Sequence changes in a minibinder against adenylate kinase

The target was adenylate kinase from Planctomycetota: MRIVFIGPPGAGKGTQSLKLAESLGVRRLSTGEVLRESRAAGEPLGQAAAEFLDRGELVPDDVVVRLVAERLERADCRRGYLFDGFPRTIEQARQLDLLLESRQAPLDAALEFVIPEDELFQRLSKRGRSDDSEETIRQRLRVYAALTDPLAEYYQSRGLLHRIDAVGTQQEVYARLTGALSTVKPADSDPKP

The starting binder was: MKTQSQRLFEHMNAVYFQIKALRKKEGGVPPGEFSPELLAKYNELARVWQAWEEILMDEEAAQ

Backbone model:
């Protein structure tokens, strides 16, 4: 099972993705984790990416995608994986799809956590820095939405998107996640009469 | 003086408003019809957002 998670900070995406990955027996991946692991191992791509960040520069998309491509070759990704925070752009999504199609292991689903802005604001106000203004928090949420709306539409156009209501208890949201995935047929599943 | 995270937040805001202006100029087309200029701005926004998140995580870890 190969899944992409889409959702704003404070939606519970991290908790849910870890729980789901453990249940499915797959590796949960983020670009931050992949970068840190590669840097710690002294690998050339991890070092190159770290140099961009150390200079206060943006890591190029091709470096990010190559880091991910190398990470997916490890044995702990053989059964599948969950991406949290990657891809973030349509271009990254297209490159990921091309990579996975070349390996005959396309994505099975994209899960978008949906939550009203006001509820998300309240969660971030309780967990954020005490000196963050409401305007700063709300602008952060608007920027995130602008960044991710085209990505969600991309996956919708490919028939992969499932919108998950993120309002409720962790157990209620998890049940919605597993319910949505019960309708998904993995690309490598055996055909049945 | 502004911190690195404040500079990145301001950069992010500038790109956000550039995207809004381009979306209006181009008539609100769906993502499959984005011009190369609009796609490049979304790519820039994503990279600035990622850098900003990593700076915030590093600042919290240093506490």
């Amino acid at each position: 099972m190969r899944i992409v998670f889409i959702g704003p900070p404070g939606a519970g995406k991290g908790t849910q993705s870890l729980k789901l990955a453990e249940s499915l027996g797959v590796r949960r991946l983020s670009t931050g984790e992949v970068l840190r692991e590669s840097r710690a191992a002294g690998e050339p791509l991890g070092q190159a990416a770290a140099e961009f960040l150390d200079r206060g520069e943006l890591v190029p998309d091709d470096v990010v995608v190559r880091l991910v491509a190398e990470r997916l070759e490890r044995a702990d990704c053989r059964r599948g994986y969950l991406f949290d925070g990657f891809p973030r752009t349509i271009e990254q999504a297209r490159q990921l799809d091309l990579l996975l199609e070349s390996r005959q292991a396309p994505l099975d689903a994209a899960l978008e956590f949906v939550i009203p802005e006001d509820e998300l604001f309240q969660r971030l106000s309780k967990r954020g820095r005490s000196d963050d203004s409401e305007e700063t928090i709300r602008q952060r949420l608007r920027v995130y939405a602008a960044l991710t709306d085209p990505l969600a539409e991309y996956y919708q156009s490919r028939g992969l998107l499932h919108r998950i209501d993120a309002v409720g208890t962790q157990q209620e949201v998890y049940a919605r996640l597993t319910g949505a995935l019960s309708t998904v047929k993995p690309a490598d599943s055996d055909p049945k009469p | 003086m502004k911190t690195q995270s404040q500079r990145l937040f301001e950069h992010m805001n500038a790109v956000y408003f550039q995207i809004k202006a381009l979306r209006k100029k181009e008539g609100g087309v769906p993502p499959g019809e984005f011009s190369p200029e609009l796609l490049a701005k979304y790519n820039e926004l994503a990279r600035v957002w990622q850098a900003w998140e990593e700076i915030l995580m590093d600042e919290e870890a240093a506490q």

Nothing was measured at the bench, so all structures and effects on binding are a model's predictions.

Asp58Arg, near the end of the binder's second helix, increased predicted affinity. The aspartate had made no lasting contact, whereas the arginine formed a salt bridge with target Asp54, despite lying close to the positive charge of target Arg39. Other contacts appeared too, including a salt bridge from binder Glu54 to target Arg36. These gains probably outweighed the repulsion, and the variant became the working design.

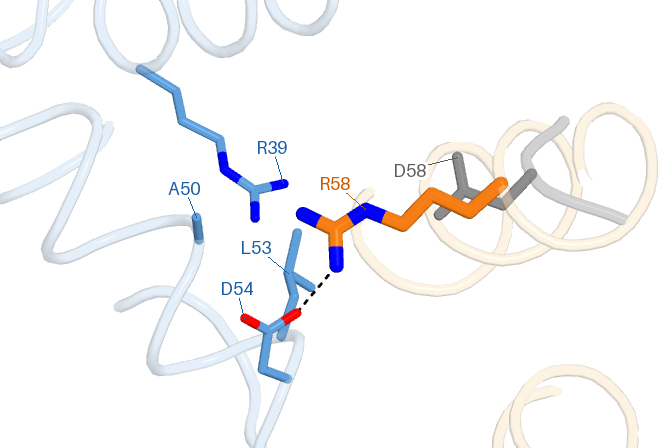
Asp58Arg beside target Arg39 and Asp54, with the old side chain in gray, the new one in orange and target residues in blue. Throughout, dashed lines are the polar contacts of just the one model drawn; some don't hold up in repeat predictions, and the text doesn't count them.

Arg47Phe, midway along the second helix, was predicted to be harmful. The arginine had lain against target Leu58, Pro60 and Asp61, pairing its charge with Asp61. The phenylalanine still reached Leu58 and also touched target Glu57, but a neutral ring could not replace the salt bridge, which likely mattered on this acidic stretch. Binder Val48, Gln50 and Glu54 lost packing as well.

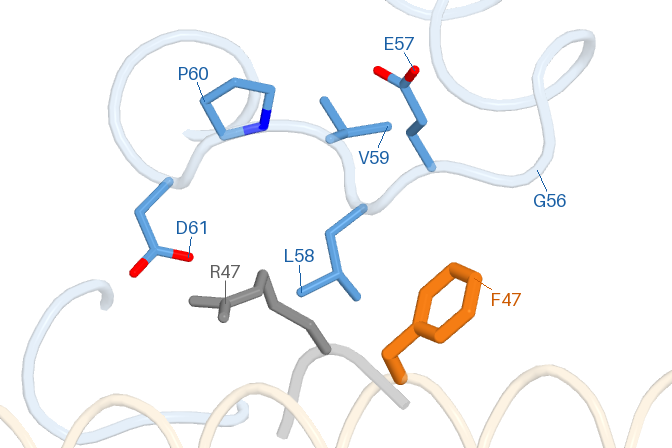
Arg47Phe and the target segment from Gly56 to Asp61.

With Leu45Pro, in the same helix, predicted binding was greatly reduced. The leucine had rested on the hydrophobic target residues Val143 and Leu147; with proline, the binder could not be placed reliably. Proline lacks the amide hydrogen that a helix needs, so the change may have distorted the backbone besides removing the leucine's packing.

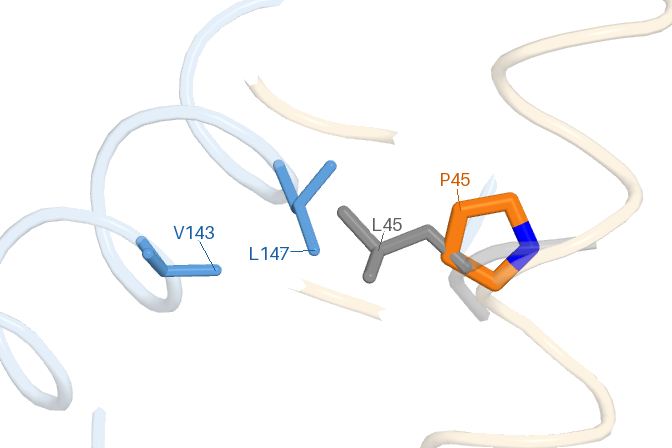
Leu45Pro with target Val143 and Leu147.

Glu53His, farther along the second helix, had a negative predicted effect. The glutamate had formed a salt bridge with target Arg88, while the histidine, usually uncharged at neutral pH, found no stable partner. Binder Gln50 picked up a hydrogen bond to Arg88, but that apparently did not make up for the missing charge pair and for contacts lost with target Thr31 and Arg36.

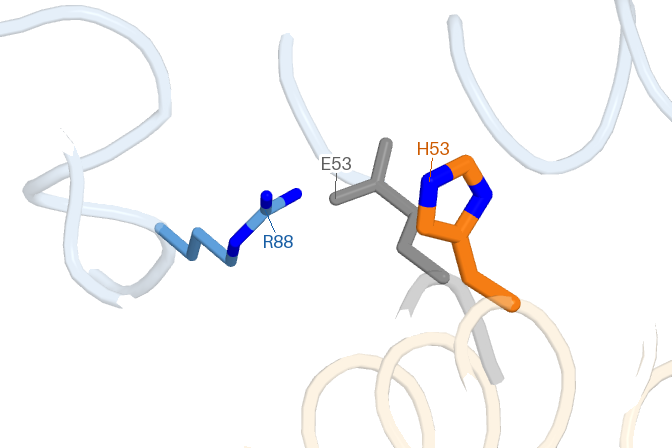
Glu53His with target Arg88.

Glu53Leu, at the same position, decreased predicted affinity. The leucine settled against target Pro9, the link to target Arg88 disappeared, and the binder shifted, breaking the salt bridge from its Arg47 to target Asp61. Taken with the histidine result, this suggested that the position needed a negative charge, and Glu53 stayed.

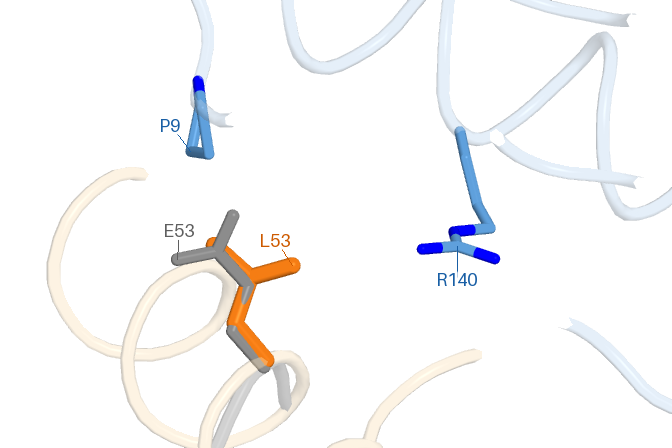
Glu53Leu near target Pro9 and Arg140, with the old binder superimposed on the new pose.

Asn13Ser, in the first helix, left predicted binding essentially unchanged. The asparagine had packed against target Gln139 and hydrogen-bonded to it, whereas the shorter serine only grazed it. That bond therefore seemed to contribute little, as is common when water can satisfy the same groups. The working design kept Asn13.

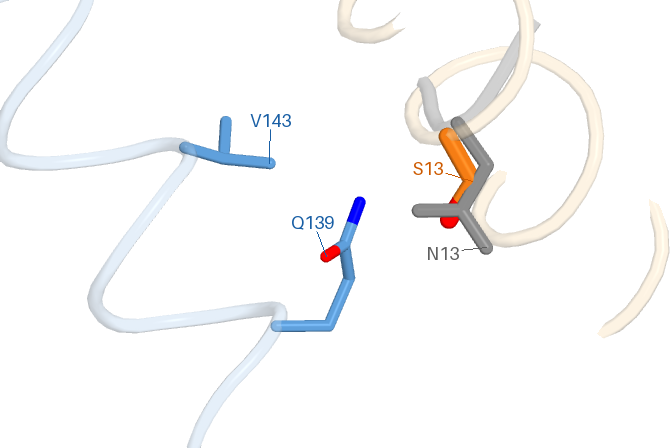
Asn13Ser with target Gln139 and Val143.

Phe9Glu, one turn earlier in that helix, was predicted to be helpful. The phenylalanine had leaned on target Thr136 and Gln139, both polar. The glutamate instead lay along target Arg140 and formed a salt bridge with it, while binder Ala46 gained contact with target Arg88. An acid appeared to suit this polar, positively charged patch better than an aromatic ring, and the change was carried forward.

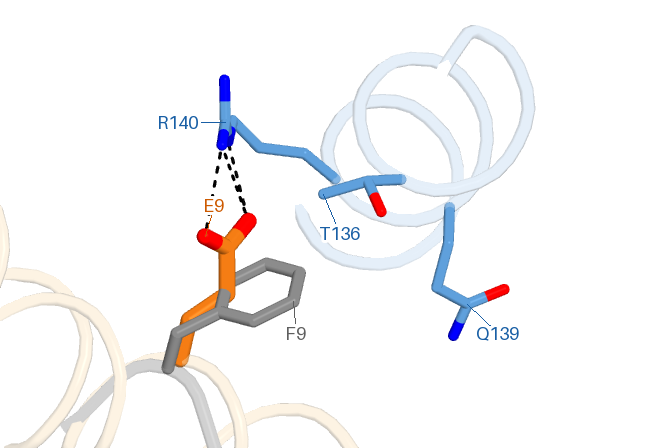
Phe9Glu among target Thr136, Gln139 and Arg140.

For Tyr16Ile, also in the first helix, the predicted effect was strongly negative. The tyrosine had spread across target Gln139, Arg142, Val143 and Ala146. The variant gave no trustworthy arrangement of the complex, so its contacts could not be read. Plausibly, a shorter, beta-branched side chain could not cover the face of this target helix as the broad ring had.

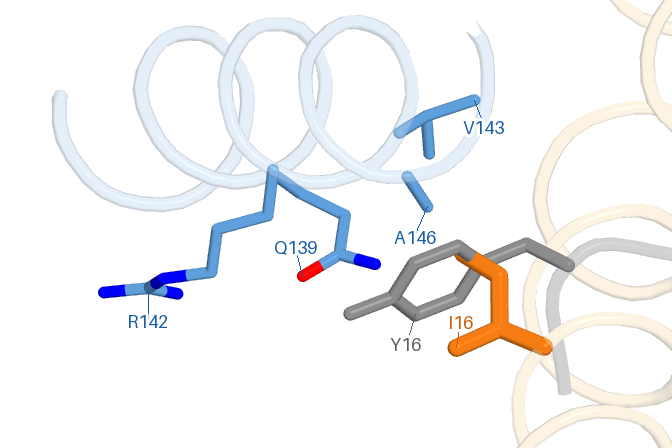
Tyr16Ile with target Gln139, Arg142, Val143 and Ala146.

Glu9Val, in the first helix, sharply decreased predicted affinity. The glutamate's packing and salt bridge with target Arg140 gave way to a marginal contact. Both hydrophobic residues seen here, one large and one small, had now fared worse than glutamate, pointing to the charge pair as the useful feature.

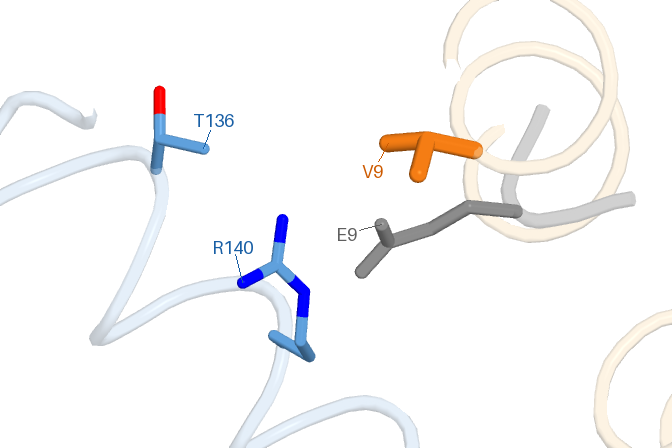
Glu9Val with target Thr136 and Arg140.

Pro31Leu, in the loop between the binder's helices, improved predicted binding. The proline had touched target Ile90, Pro150 and Glu153. The leucine kept Ile90 and Glu153, exchanged Pro150 for target Tyr154, and hydrogen-bonded through its backbone to Glu153. Replacing proline frees a backbone amide, so the benefit may have come from both main chain and side chain. Binder Leu39 and Asn43 also engaged target Ile90, and binder Leu45 reached target Ala146. Leu31 joined the working design.

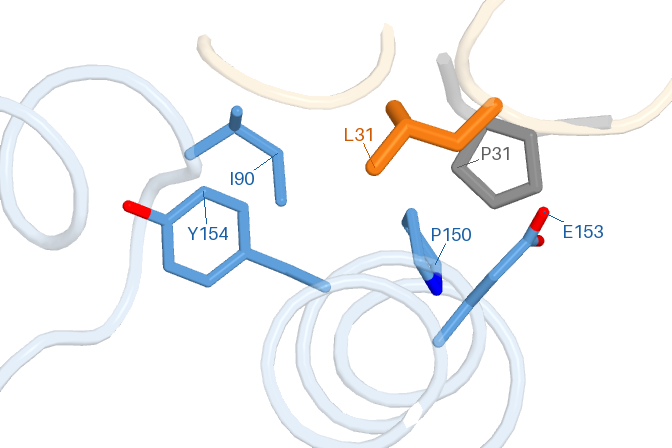
Pro31Leu among target Ile90, Pro150, Glu153 and Tyr154.

Asn43Asp, in the second helix, was predicted to be harmless but brought no advantage. The asparagine had touched target Thr89 and hydrogen-bonded to the backbone of target Ile90. The aspartate preserved these contacts, added packing on Ile90 and bonded to the backbone of target Glu91, but put a negative charge near target Asp61. Gain and repulsion may have cancelled, and Asn43 was retained.

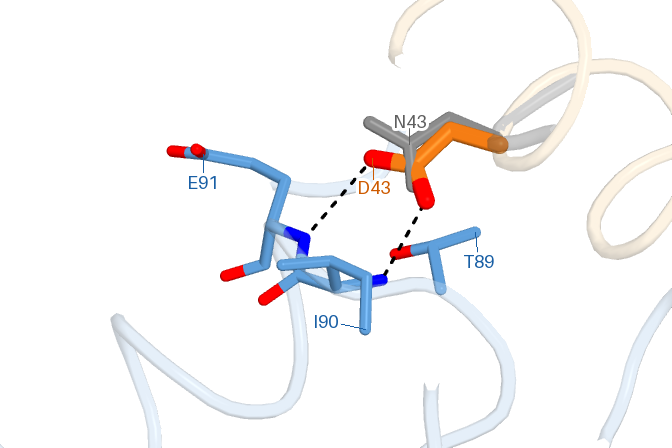
Asn43Asp with target Thr89, Ile90 and Glu91.

The loop change Pro30Asn had a roughly neutral predicted effect. Both residues merely brushed target Glu153, so there was probably little to gain or lose at this edge of the interface. The change was not adopted.

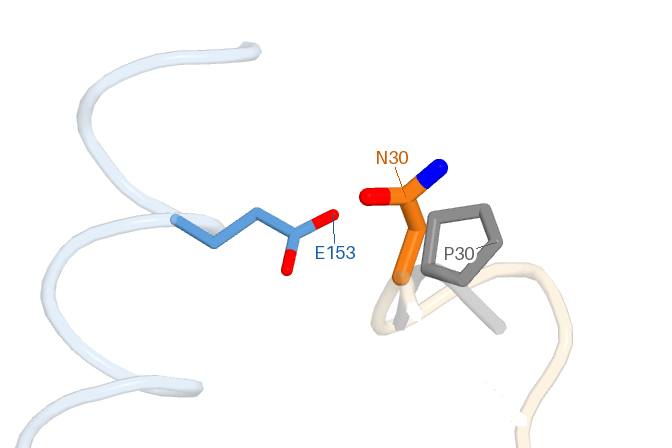
Pro30Asn with target Glu153.

Asn13Gln, in the first helix, was predicted to be very harmful. Like the asparagine, the glutamine hydrogen-bonded to target Gln139, and it added packing there, so the local contacts did not explain the result. Elsewhere, binder Tyr16 lost contact with Gln139, binder Ala46 with target Leu147, and binder Gln50 with target Gln92. Since the smaller serine had been tolerated in an earlier working design, the extra length may have nudged the binder out of place.

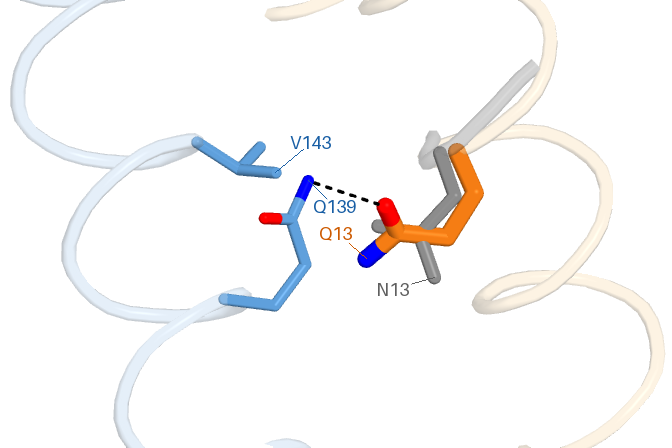
Asn13Gln with target Gln139 and Val143.

After Glu54Ile, late in the second helix, predicted binding was about the same. The glutamate had paired with target Arg36 and rested against target Leu53. The isoleucine gave up the salt bridge but touched both Leu53 and target Leu35, while binder Gln50 lost its hydrogen bond to target Thr31. Hydrophobic packing seemed to offset the polar losses, and the working design kept Glu54.

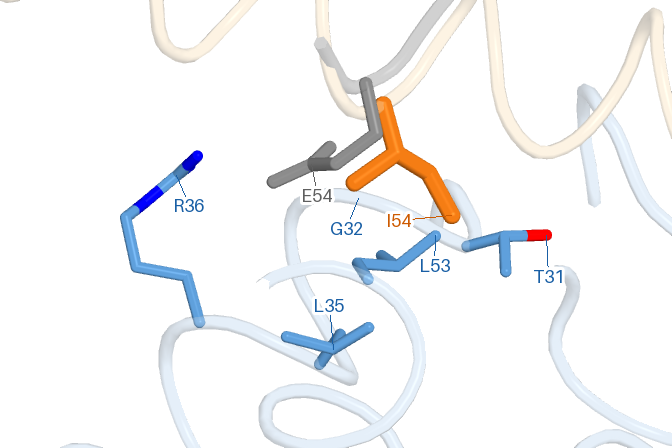
Glu54Ile near target Thr31, Leu35, Arg36 and Leu53.

Trp49Asp, in the middle of the second helix, reduced predicted binding. The tryptophan had nestled among target Pro9, Arg140, Val143, Tyr144 and Leu147. Of these the aspartate kept only Leu147, although it gained a salt bridge with target Arg88. Binder Ala46 and Gln50 also lost contacts. A new charge pair was apparently a poor exchange for the surface covered by the large ring.

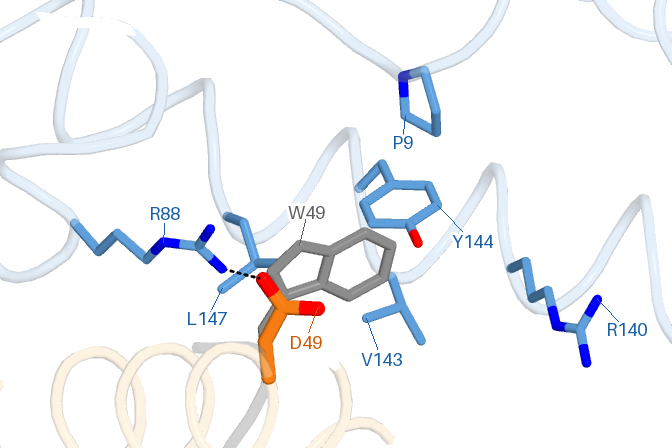
Trp49Asp among target Pro9, Arg88, Arg140, Val143, Tyr144 and Leu147.

Gln50Tyr, at the neighboring position, had a negative predicted effect. The glutamine had hydrogen-bonded to target Thr31, Gln92 and the backbone of Gly85, while lying against Thr31 and target Arg88. The tyrosine kept that packing and extended it to target Leu35, but made none of the hydrogen bonds. This polar site probably preferred an amide that could both donate and accept at the right distance.

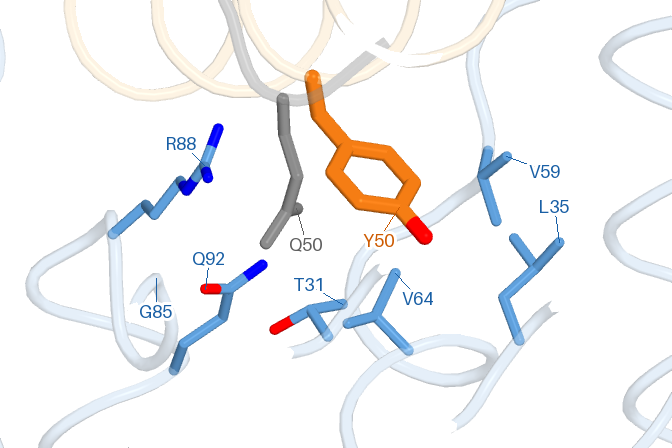
Gln50Tyr near target Thr31, Leu35, Gly85, Arg88 and Gln92.

The best design overall carried Asp58Arg + Phe9Glu + Pro31Leu. Its predicted binding was greatly improved over the start, and its interface was modelled with confidence.

Its sequence was: MKTQSQRLEEHMNAVYFQIKALRKKEGGVPLGEFSPELLAKYNELARVWQAWEEILMREEAAQ

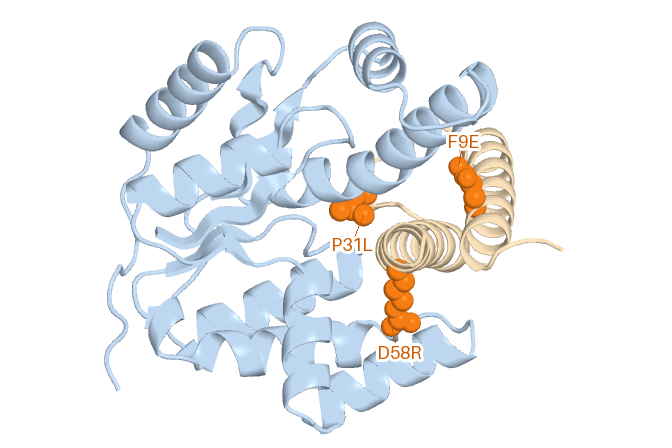
The whole final complex, with the target in pale blue, the binder in pale orange and the side chains that differ from the start as orange spheres.

The predictions favored a binder that laid large hydrophobic side chains against the target helix bearing Val143, Ala146 and Leu147: tyrosine at binder position 16, leucine at 45 and tryptophan at 49. Binder Met12, Phe34, Tyr42 and Trp52 also lined this surface but were not varied. Around that core, the predictions favored complementary charges, pairing binder Glu9 with target Arg140, binder Glu53 with target Arg88, binder Arg47 with target Asp61, and binder Arg58 with target Asp54. They also preferred a hydrogen-bonding glutamine at binder position 50 and a leucine, with its free backbone amide, at 31.

Binder positions 30, 43 and 54 tolerated the alternatives tried, and position 13 accepted serine but not the longer glutamine. The things to avoid, on these predictions, were proline within the second helix, smaller residues in place of the aromatics at 16 and 49, and trading the salt bridges at 9, 47 and 53 or the hydrogen bonds at 50 for packing alone.